User: What surface of the target does this minibinder cover? The target is a SpoIIAA-like protein from Hymenobacter, possibly a single domain of it.

Target sequence: MIQPSTDLISTPHIVRDRENEWIYAQWSGIQTLDIVQTAGLHYLEMMREEPCPRLLNDHHDVIGRFLDVNEWIVNYWAPQAVQAGLRTVAQVLAPGVETSPAVRDLIQRLAPRFTTAFFTTLPEAQAWLRAQP

Starting binder: MHYKQFGGIPYKDLSPEEKEKNKRLFEISEQMDEVLRKVKTGEISDKAEGRRQLRALSDENYKI

Here is the predicted structure of the unmutated complex.
Amino acid sequence: MIQPSTDLISTPHIVRDRENEWIYAQWSGIQTLDIVQTAGLHYLEMMREEPCPRLLNDHHDVIGRFLDVNEWIVNYWAPQAVQAGLRTVAQVLAPGVETSPAVRDLIQRLAPRFTTAFFTTLPEAQAWLRAQP
Amino acid sequence: MHYKQFGGIPYKDLSPEEKEKNKRLFEISEQMDEVLRKVKTGEISDKAEGRRQLRALSDENYKI
Repeated sequence: MIQPSTDLISTPHIVRDRENEWIYAQWSGIQTLDIVQTAGLHYLEMMREEPCPRLLNDHHDVIGRFLDVNEWIVNYWAPQAVQAGLRTVAQVLAPGVETSPAVRDLIQRLAPRFTTAFFTTLPEAQAWLRAQP
Repeated sequence: MHYKQFGGIPYKDLSPEEKEKNKRLFEISEQMDEVLRKVKTGEISDKAEGRRQLRALSDENYKI
């Protein structure tokens, strides 16, 4: 049984959804630099084993914080993800994050690399991602 | 300090307002690390209290 909201630090759950042809990354709690980088590398390994063009990146249950990881994401992770086949990302935001200029600025820096859309609910993100090519 | 709220802009090129926001973001993040440390060492023995403190800091972070 999963006890929501009681784990302060947890490794994201990253799984392949073969029916919908996307990878689902479910984050929760507080993130650290190590957790983000390790999960990003795990995703890249999954992509190298079997490419998948769609990522459903779910931060709904994240306790958000400032992490000095954006350069790694933009300059190291994203180019490799695109090279491995990533084309489209649906981002489910943590509550309140949708108004953050810093979050929107990061996404703007990623926009040339892949198609991204933002949602406050998982069902909306799933519907949108299912409709993408 | 490498992260800038506005996409990697060097610290010297930030406006005074952006510098203040960057400082507050770092301060909040340090406070969150301290709460995590206290939970890990048992100084905060109630994980629910730790989570409440972290959530409050996170809410403050998103207002910046």

Advisor: It covers a surface made largely of loops, with some adjoining helix. The binder's two helices lie across the target loop running from Ile63 to Asp68 and reach the target's hydrophobic Leu8 and Ile30. A loop near the binder's N-terminus meets target Phe66, Asp68 and Asp105. All structures and binding outcomes here are computed, with no measurements behind them.

Each round makes a replacement in the template, the best design so far, and is judged against it.

User: What does lysine in place of the binder's His2 do?

Advisor: Predicted affinity stays about the same. His2, in the N-terminal loop, only grazes target Asp68, and lysine finds no lasting partner despite its positive charge. Binder Tyr3 also loses contact with target Phe66, at no evident cost. The starting design remains the template.

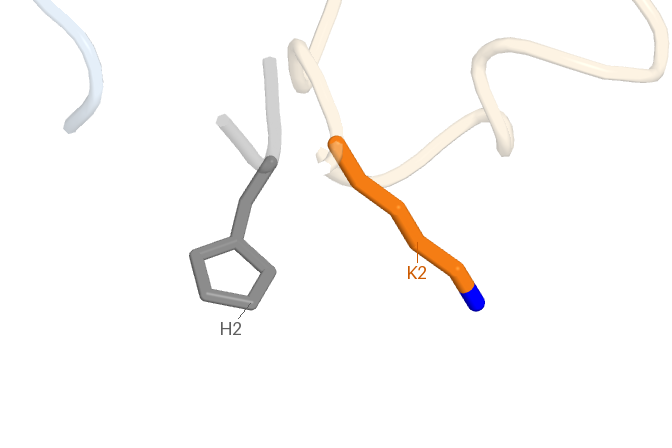
Lysine (orange) in place of His2 (gray), with the old binder laid onto the new pose; target residues, blue in other close-ups, are too distant to be drawn. These views use one predicted model apiece and draw its polar contacts as dashes; the text follows the consensus of the predictions, so the two can differ.

User: And histidine in place of Tyr62?

Advisor: The modelled interface is about as good as before, so tyrosine stays. From the binder's second helix, Tyr62 rests against target Gly64 and Val97. Histidine keeps both, touches target Gly96 and adds a backbone hydrogen bond to target Thr99. A longer list of contacts does not necessarily make a better design.

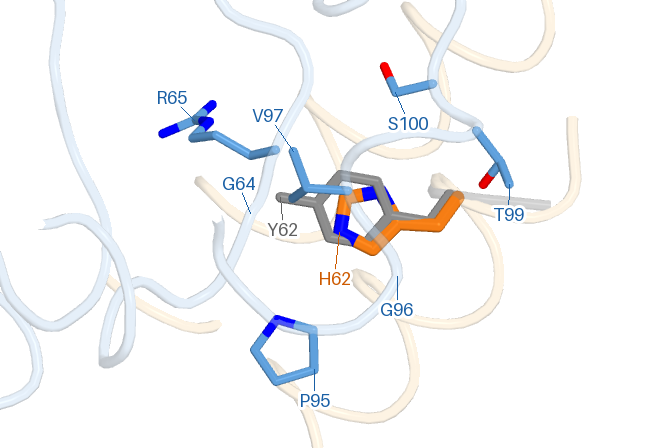
Histidine in place of Tyr62, with target residues including Gly64, Gly96, Val97 and Thr99.

User: How does arginine in place of Gly7 fare?

Advisor: Predicted affinity rises, and this becomes the template. The loop glycine offers a backbone hydrogen bond to target Asp105, whereas arginine lies against both Pro101 and Asp105. Elsewhere, binder Gly8 gains a backbone hydrogen bond to target Glu71, and binder Asn61 meets target Arg65. A long, positive side chain plausibly suits this acidic neighbourhood, although no salt bridge appears.

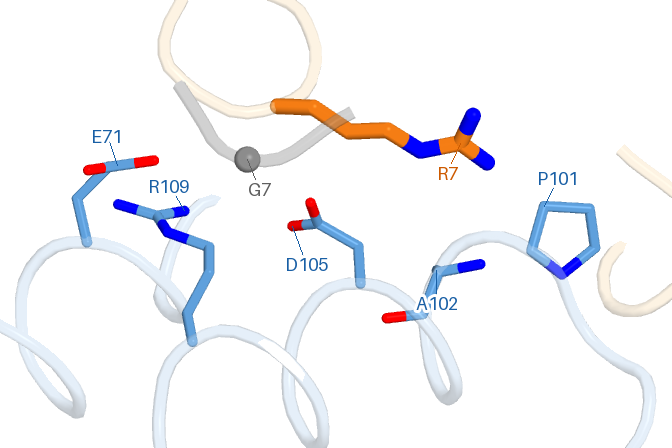
Arginine in place of Gly7, with target Glu71, Pro101, Ala102, Asp105 and Arg109.

User: What about phenylalanine in place of Tyr3?

Advisor: This is expected to help, and Phe3 joins Arg7 in the template. Either ring reaches from the binder's loop to target Phe66, so the contacts alone do not explain the gain. Phenylalanine lacks only the hydroxyl, and a less polar side chain may sit more comfortably beside that hydrophobic target ring.

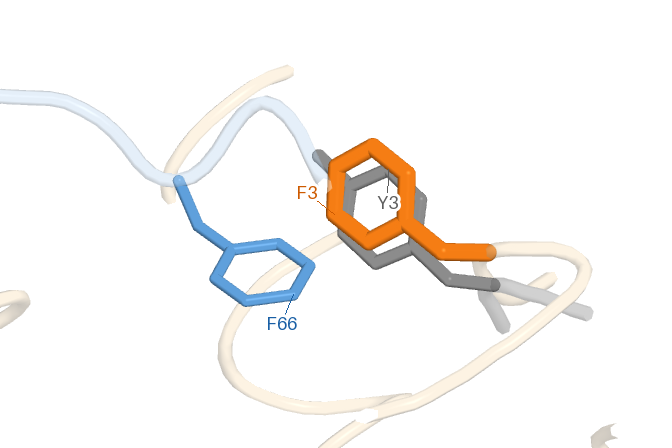
Phenylalanine in place of Tyr3, beside target Phe66.

User: What happens with methionine in place of Asn61?

Advisor: The modelled interface deteriorates. Asn61, in the second helix, touches target Arg65 and hydrogen bonds to the backbone of target Phe66. Methionine spreads over target Gly64, Arg65 and Phe66 but gives up that bond. The added nonpolar contact seems a poor trade for a well-placed amide, and the template keeps asparagine.

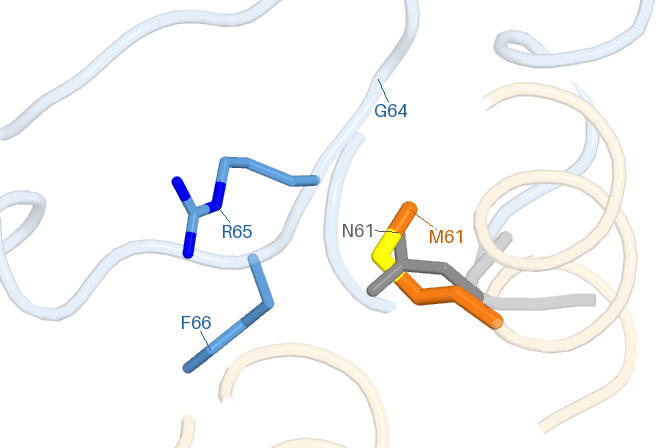
Methionine in place of Asn61, with target Gly64, Arg65 and Phe66.

User: And asparagine in place of Gly8?

Advisor: Predicted affinity falls sharply, so glycine stays. The backbone hydrogen bond from this loop position to target Glu71 gives way to simple contact, and a new touch between binder Leu36 and target Ile30 does not compensate. Glycine takes little room and allows backbone angles that most residues resist; the loop may depend on either property.

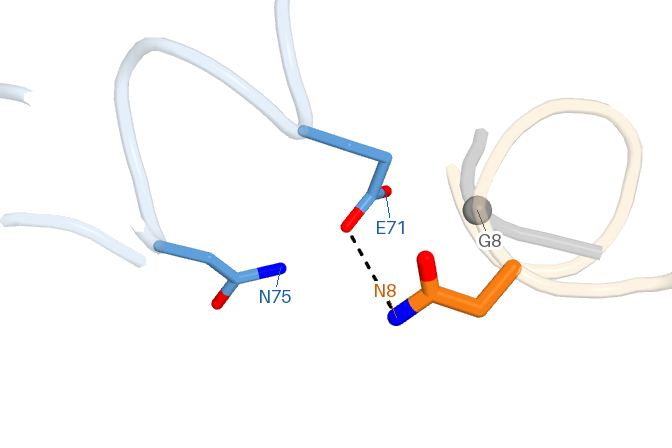
Asparagine in place of Gly8, with target Glu71 and Asn75.

User: What comes of leucine in place of Ser58?

Advisor: It is expected to hurt badly. Ser58, in the second helix, sits against target Ile63 and hydrogen bonds to the backbone of target Gly64. With leucine, the binder cannot be placed reliably, so there are no new contacts to describe. Leucine has no hydroxyl and is probably too bulky for so close an approach to the target's main chain. Serine is retained.

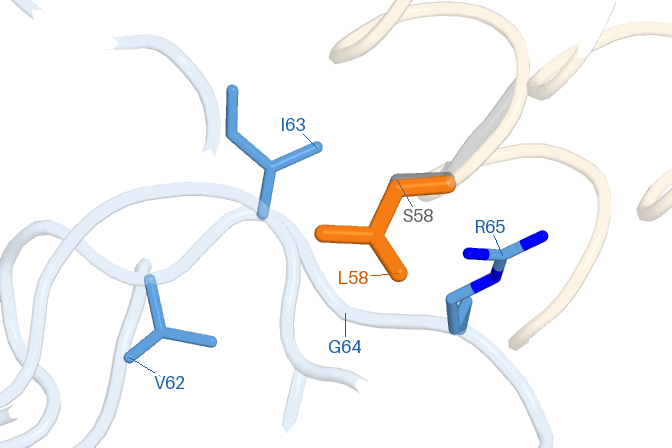
Leucine in place of Ser58, laid onto the earlier design's pose, with target Val62, Ile63, Gly64 and Arg65.

User: How about arginine in place of Gln5?

Advisor: This round leaves predicted affinity essentially level. The loop glutamine touches target Asp68 and makes a backbone hydrogen bond to it, while arginine exchanges those interactions for contact with target Glu71. Loss and gain may simply cancel. The template is unchanged.

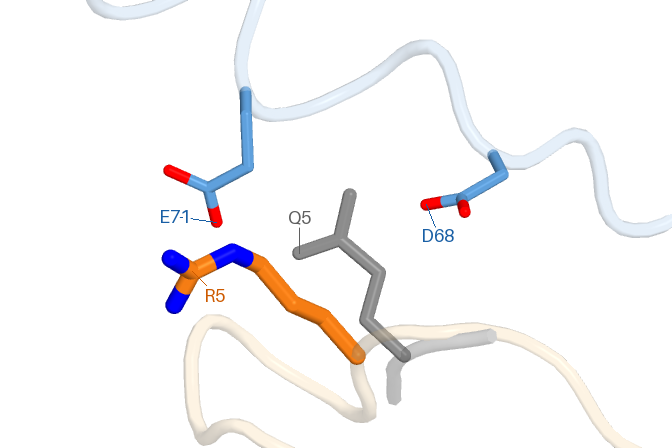
Arginine in place of Gln5, with target Asp68 and Glu71.

User: What does proline in place of Asp33 do?

Advisor: The modelled interface deteriorates severely. Asp33, in the first helix, forms a salt bridge with target Arg65, and the proline variant has no dependable bound arrangement. Proline removes the negative charge and also lacks the backbone NH that a helix uses for hydrogen bonding. Either could matter, and this replacement cannot separate them. Aspartate stays.

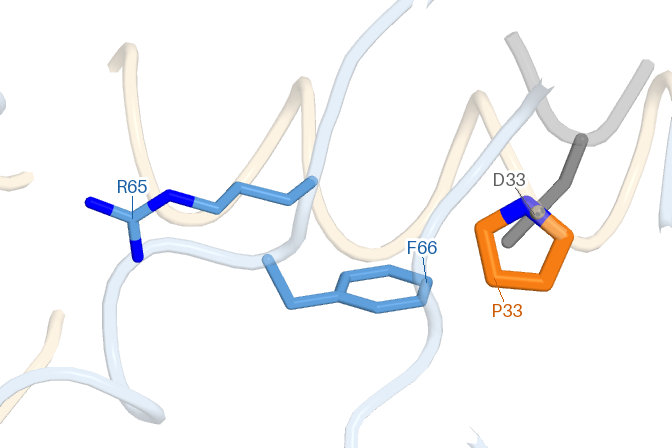
Proline in place of Asp33, with target Arg65 and Phe66.

User: And alanine in place of Arg55?

Advisor: There is a large fall in predicted affinity, so alanine is not carried forward. Arg55 reaches from the second helix to lie against target Ile63. Once it is cut back to a methyl group, the prediction no longer settles on a trustworthy complex. Losing cover over that hydrophobic target side chain is a possible cause.

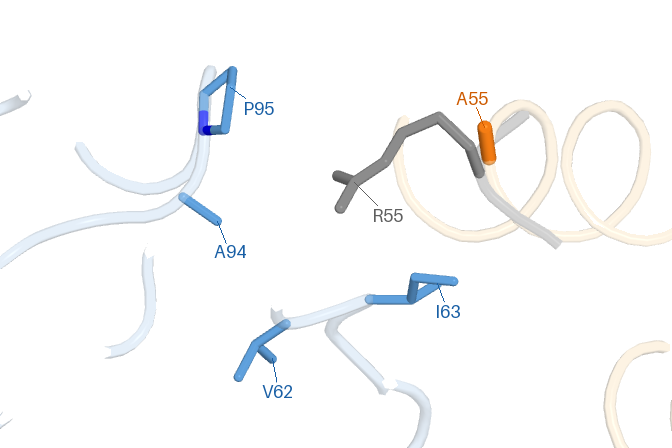
Alanine in place of Arg55, laid onto the earlier design's pose, with target Val62, Ile63, Ala94 and Pro95.

User: What about phenylalanine in place of Arg7?

Advisor: Predicted affinity falls steeply. In this comparison, the loop arginine touches target Pro101, while phenylalanine touches Pro101, Ala102 and Asp105. Meanwhile, binder Asn61 loses its hydrogen bond to the backbone of target Phe66. That loss may contribute, as may covering an acidic group with a ring that cannot balance its charge. The template keeps Arg7.

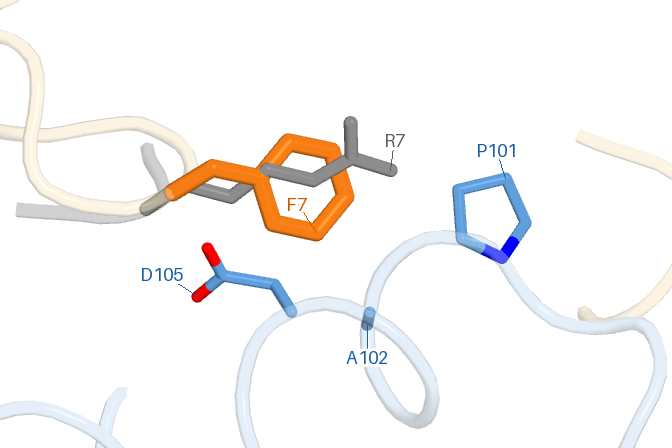
Phenylalanine in place of Arg7, with target Pro101, Ala102 and Asp105.

User: How does tyrosine in place of Gln5 turn out?

Advisor: The modelled interface improves, and Tyr5 enters the template alongside Phe3 and Arg7. Tyrosine leans on target Glu71, as arginine does at this position, but it also preserves glutamine's backbone hydrogen bond to target Asp68. Its neighbours engage too: binder Phe3 reaches target Leu67, and binder Lys4 gains contact and a backbone hydrogen bond with Asp68. The ring may help seat this whole stretch of loop.

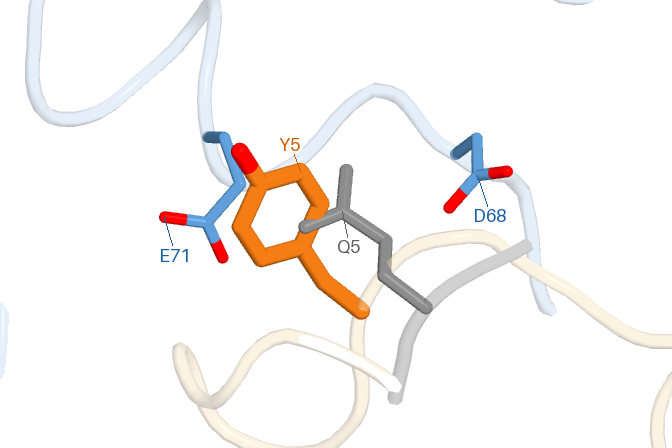
Tyrosine in place of Gln5, with target Asp68 and Glu71.

User: What happens with asparagine in place of Leu25?

Advisor: It is expected to hurt, so leucine stays. Both side chains reach target Phe66 from the first helix, but in the variant binder Asn61 loses contact with target Arg65. A polar amide is probably a poorer partner for an aromatic ring than leucine's hydrocarbon, even where the contact survives.

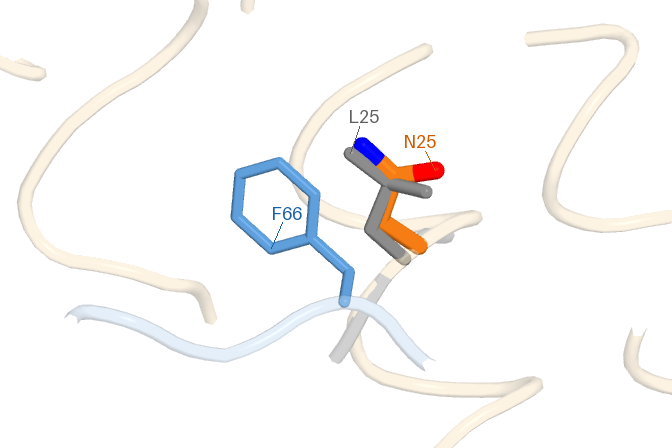
Asparagine in place of Leu25, beside target Phe66.

User: And valine in place of Phe3?

Advisor: Predicted affinity hardly moves. Phe3 touches target Phe66, Leu67 and Asp68, and the smaller valine misses Leu67. Binder Lys4 also lets go of Asp68, while binder Phe26 comes against Phe66, perhaps making up the difference. This loop position appears to accept a nonpolar side chain without a ring, though Phe3 stays in the template.

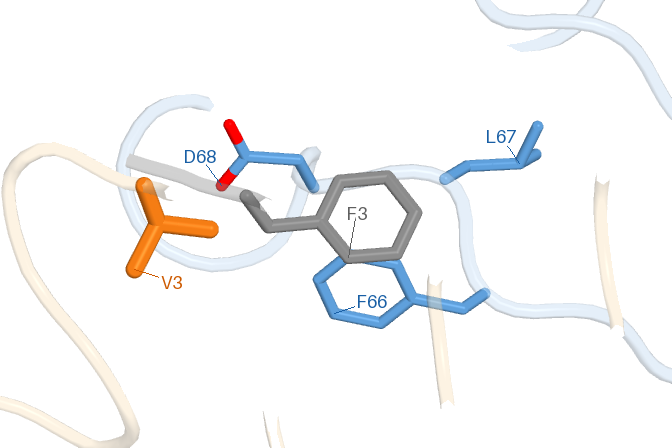
Valine in place of Phe3, with target Phe66, Leu67 and Asp68.

User: What is the result of tyrosine in place of Asp33?

Advisor: Predicted affinity falls. The salt bridge to target Arg65 disappears, and tyrosine lies against target Phe66 instead. Binder Met32 and Leu36 also meet Phe66, and binder Asn61 gains a hydrogen bond to the backbone of Arg65. However, binder Phe3 leaves target Phe66 and Leu67, and binder Lys4 loses its backbone hydrogen bond to target Asp68. Together with the proline round, this suggests that the charge pair is worth having. Asp33 is kept.

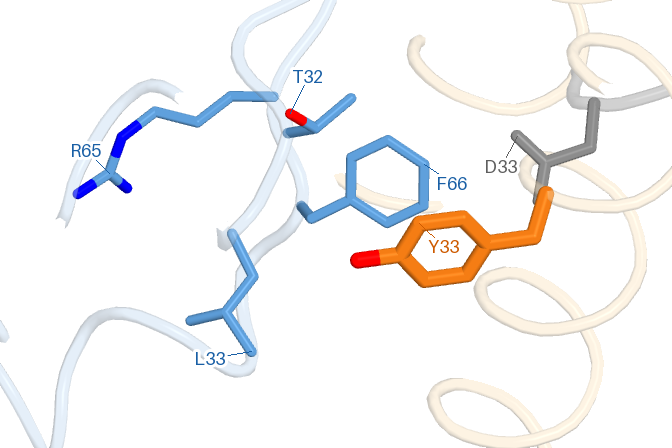
Tyrosine in place of the binder's Asp33, with target Thr32, Leu33, Arg65 and Phe66.

User: How about glutamate in place of Lys4?

Advisor: It is expected neither to help nor to hurt appreciably. Glutamate keeps the backbone hydrogen bond to target Asp68 but loses lysine's other contact with it. Since the charge can be reversed beside an acidic residue, this loop side chain probably contributes little. The template still carries lysine.

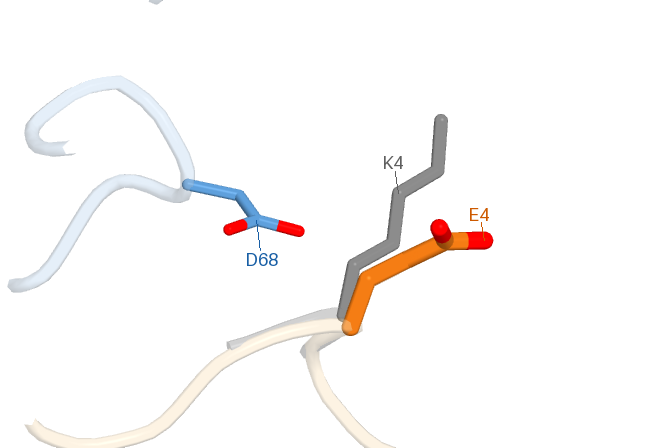
Glutamate in place of Lys4, beside target Asp68.

User: What does tryptophan in place of Arg55 do?

Advisor: The modelled interface holds steady, and arginine stays. In the current template, Arg55 hydrogen bonds to the backbone of target Val62, whereas tryptophan rests on target Ile63. Set beside the alanine round, this suggests that the position needs enough size to reach the target loop, with some freedom in chemistry.

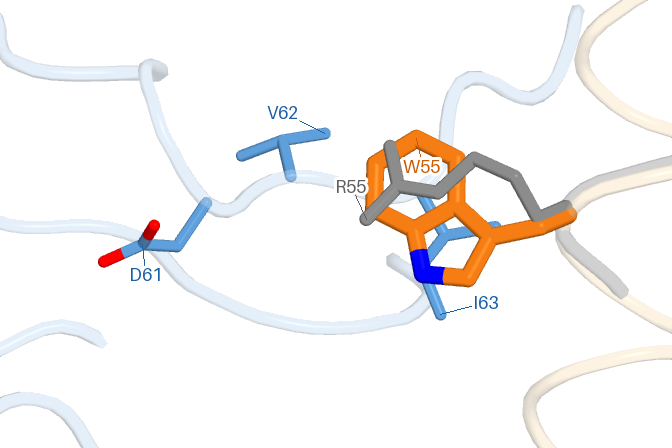
Tryptophan in place of Arg55, with target Asp61, Val62 and Ile63.

User: And tyrosine in place of Gly8?

Advisor: This replacement is expected to hurt greatly. Gly8 only brushes target Glu71 and Arg109 in this template, yet with tyrosine no credible placement of the binder emerges. Such faint contacts do not explain the loss. As with asparagine, limited space or a need for glycine's backbone freedom is a reasonable inference. Glycine remains.

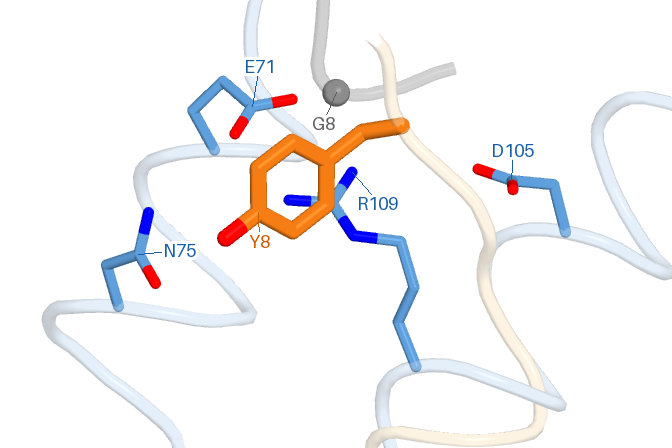
Tyrosine in place of Gly8, laid onto the earlier design's pose, with target Glu71, Asn75, Asp105 and Arg109.

User: What about arginine in place of Lys4?

Advisor: Predicted affinity is much the same, so the template keeps lysine. Arginine still touches target Asp68 but lacks lysine's backbone hydrogen bond to it. Glutamate shows the opposite pattern, so neither interaction seems decisive by itself.

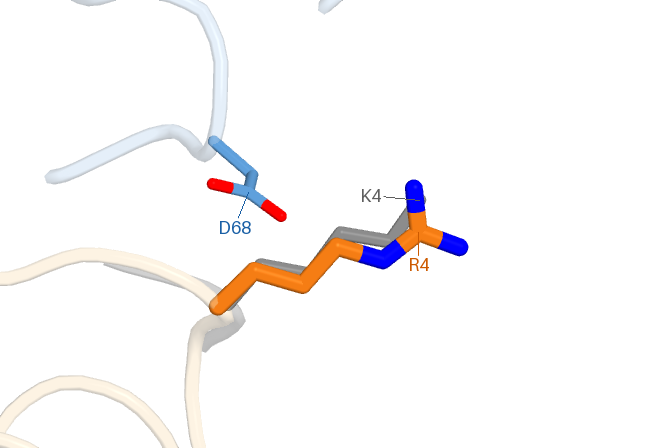
Arginine in place of Lys4, beside target Asp68.

User: Which design comes out best overall?

Advisor: The one with phenylalanine in place of Tyr3, tyrosine in place of Gln5 and arginine in place of Gly7, all in the N-terminal loop. Its predicted affinity is far above that of the starting design, and its interface is modelled with confidence.

Final binder: MHFKYFRGIPYKDLSPEEKEKNKRLFEISEQMDEVLRKVKTGEISDKAEGRRQLRALSDENYKI

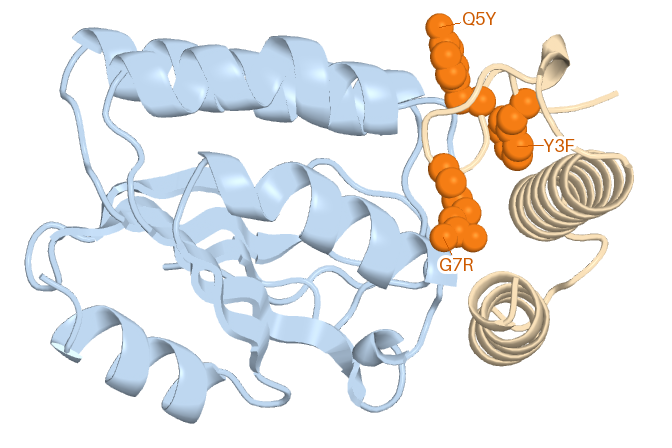
The whole final complex, with the target pale blue, the binder pale orange and the side chains that differ from the start as orange spheres.

User: So what does this target want from a binder?

Advisor: The predictions favor well-placed polar groups along the target loop around Arg65. On the binder's helices, that means Asp33 for the salt bridge, a small Ser58 bonding to the backbone of target Gly64, and Asn61 bonding to the backbone of target Phe66. They also favor hydrophobic Leu25 against Phe66 and a large side chain, arginine or tryptophan, at binder position 55. Binder Ser29 and Met32 engage target Arg65, and binder Leu36, Val39, Arg51 and Leu54 cover target Leu8, but no replacement tests these.

In the binder's loop, the predictions favor a nonpolar residue at position 3, tyrosine at 5 against target Glu71, arginine at 7 near target Asp105, and glycine at 8. Binder positions 2, 4 and 62 tolerate the replacements tried.

The predictions weigh most heavily against a side chain at binder position 8, phenylalanine at 7, proline at 33, alanine at 55 and leucine at 58. They also discourage asparagine at 25, and trading the polar bonds of Asp33 or Asn61 for extra nonpolar contact.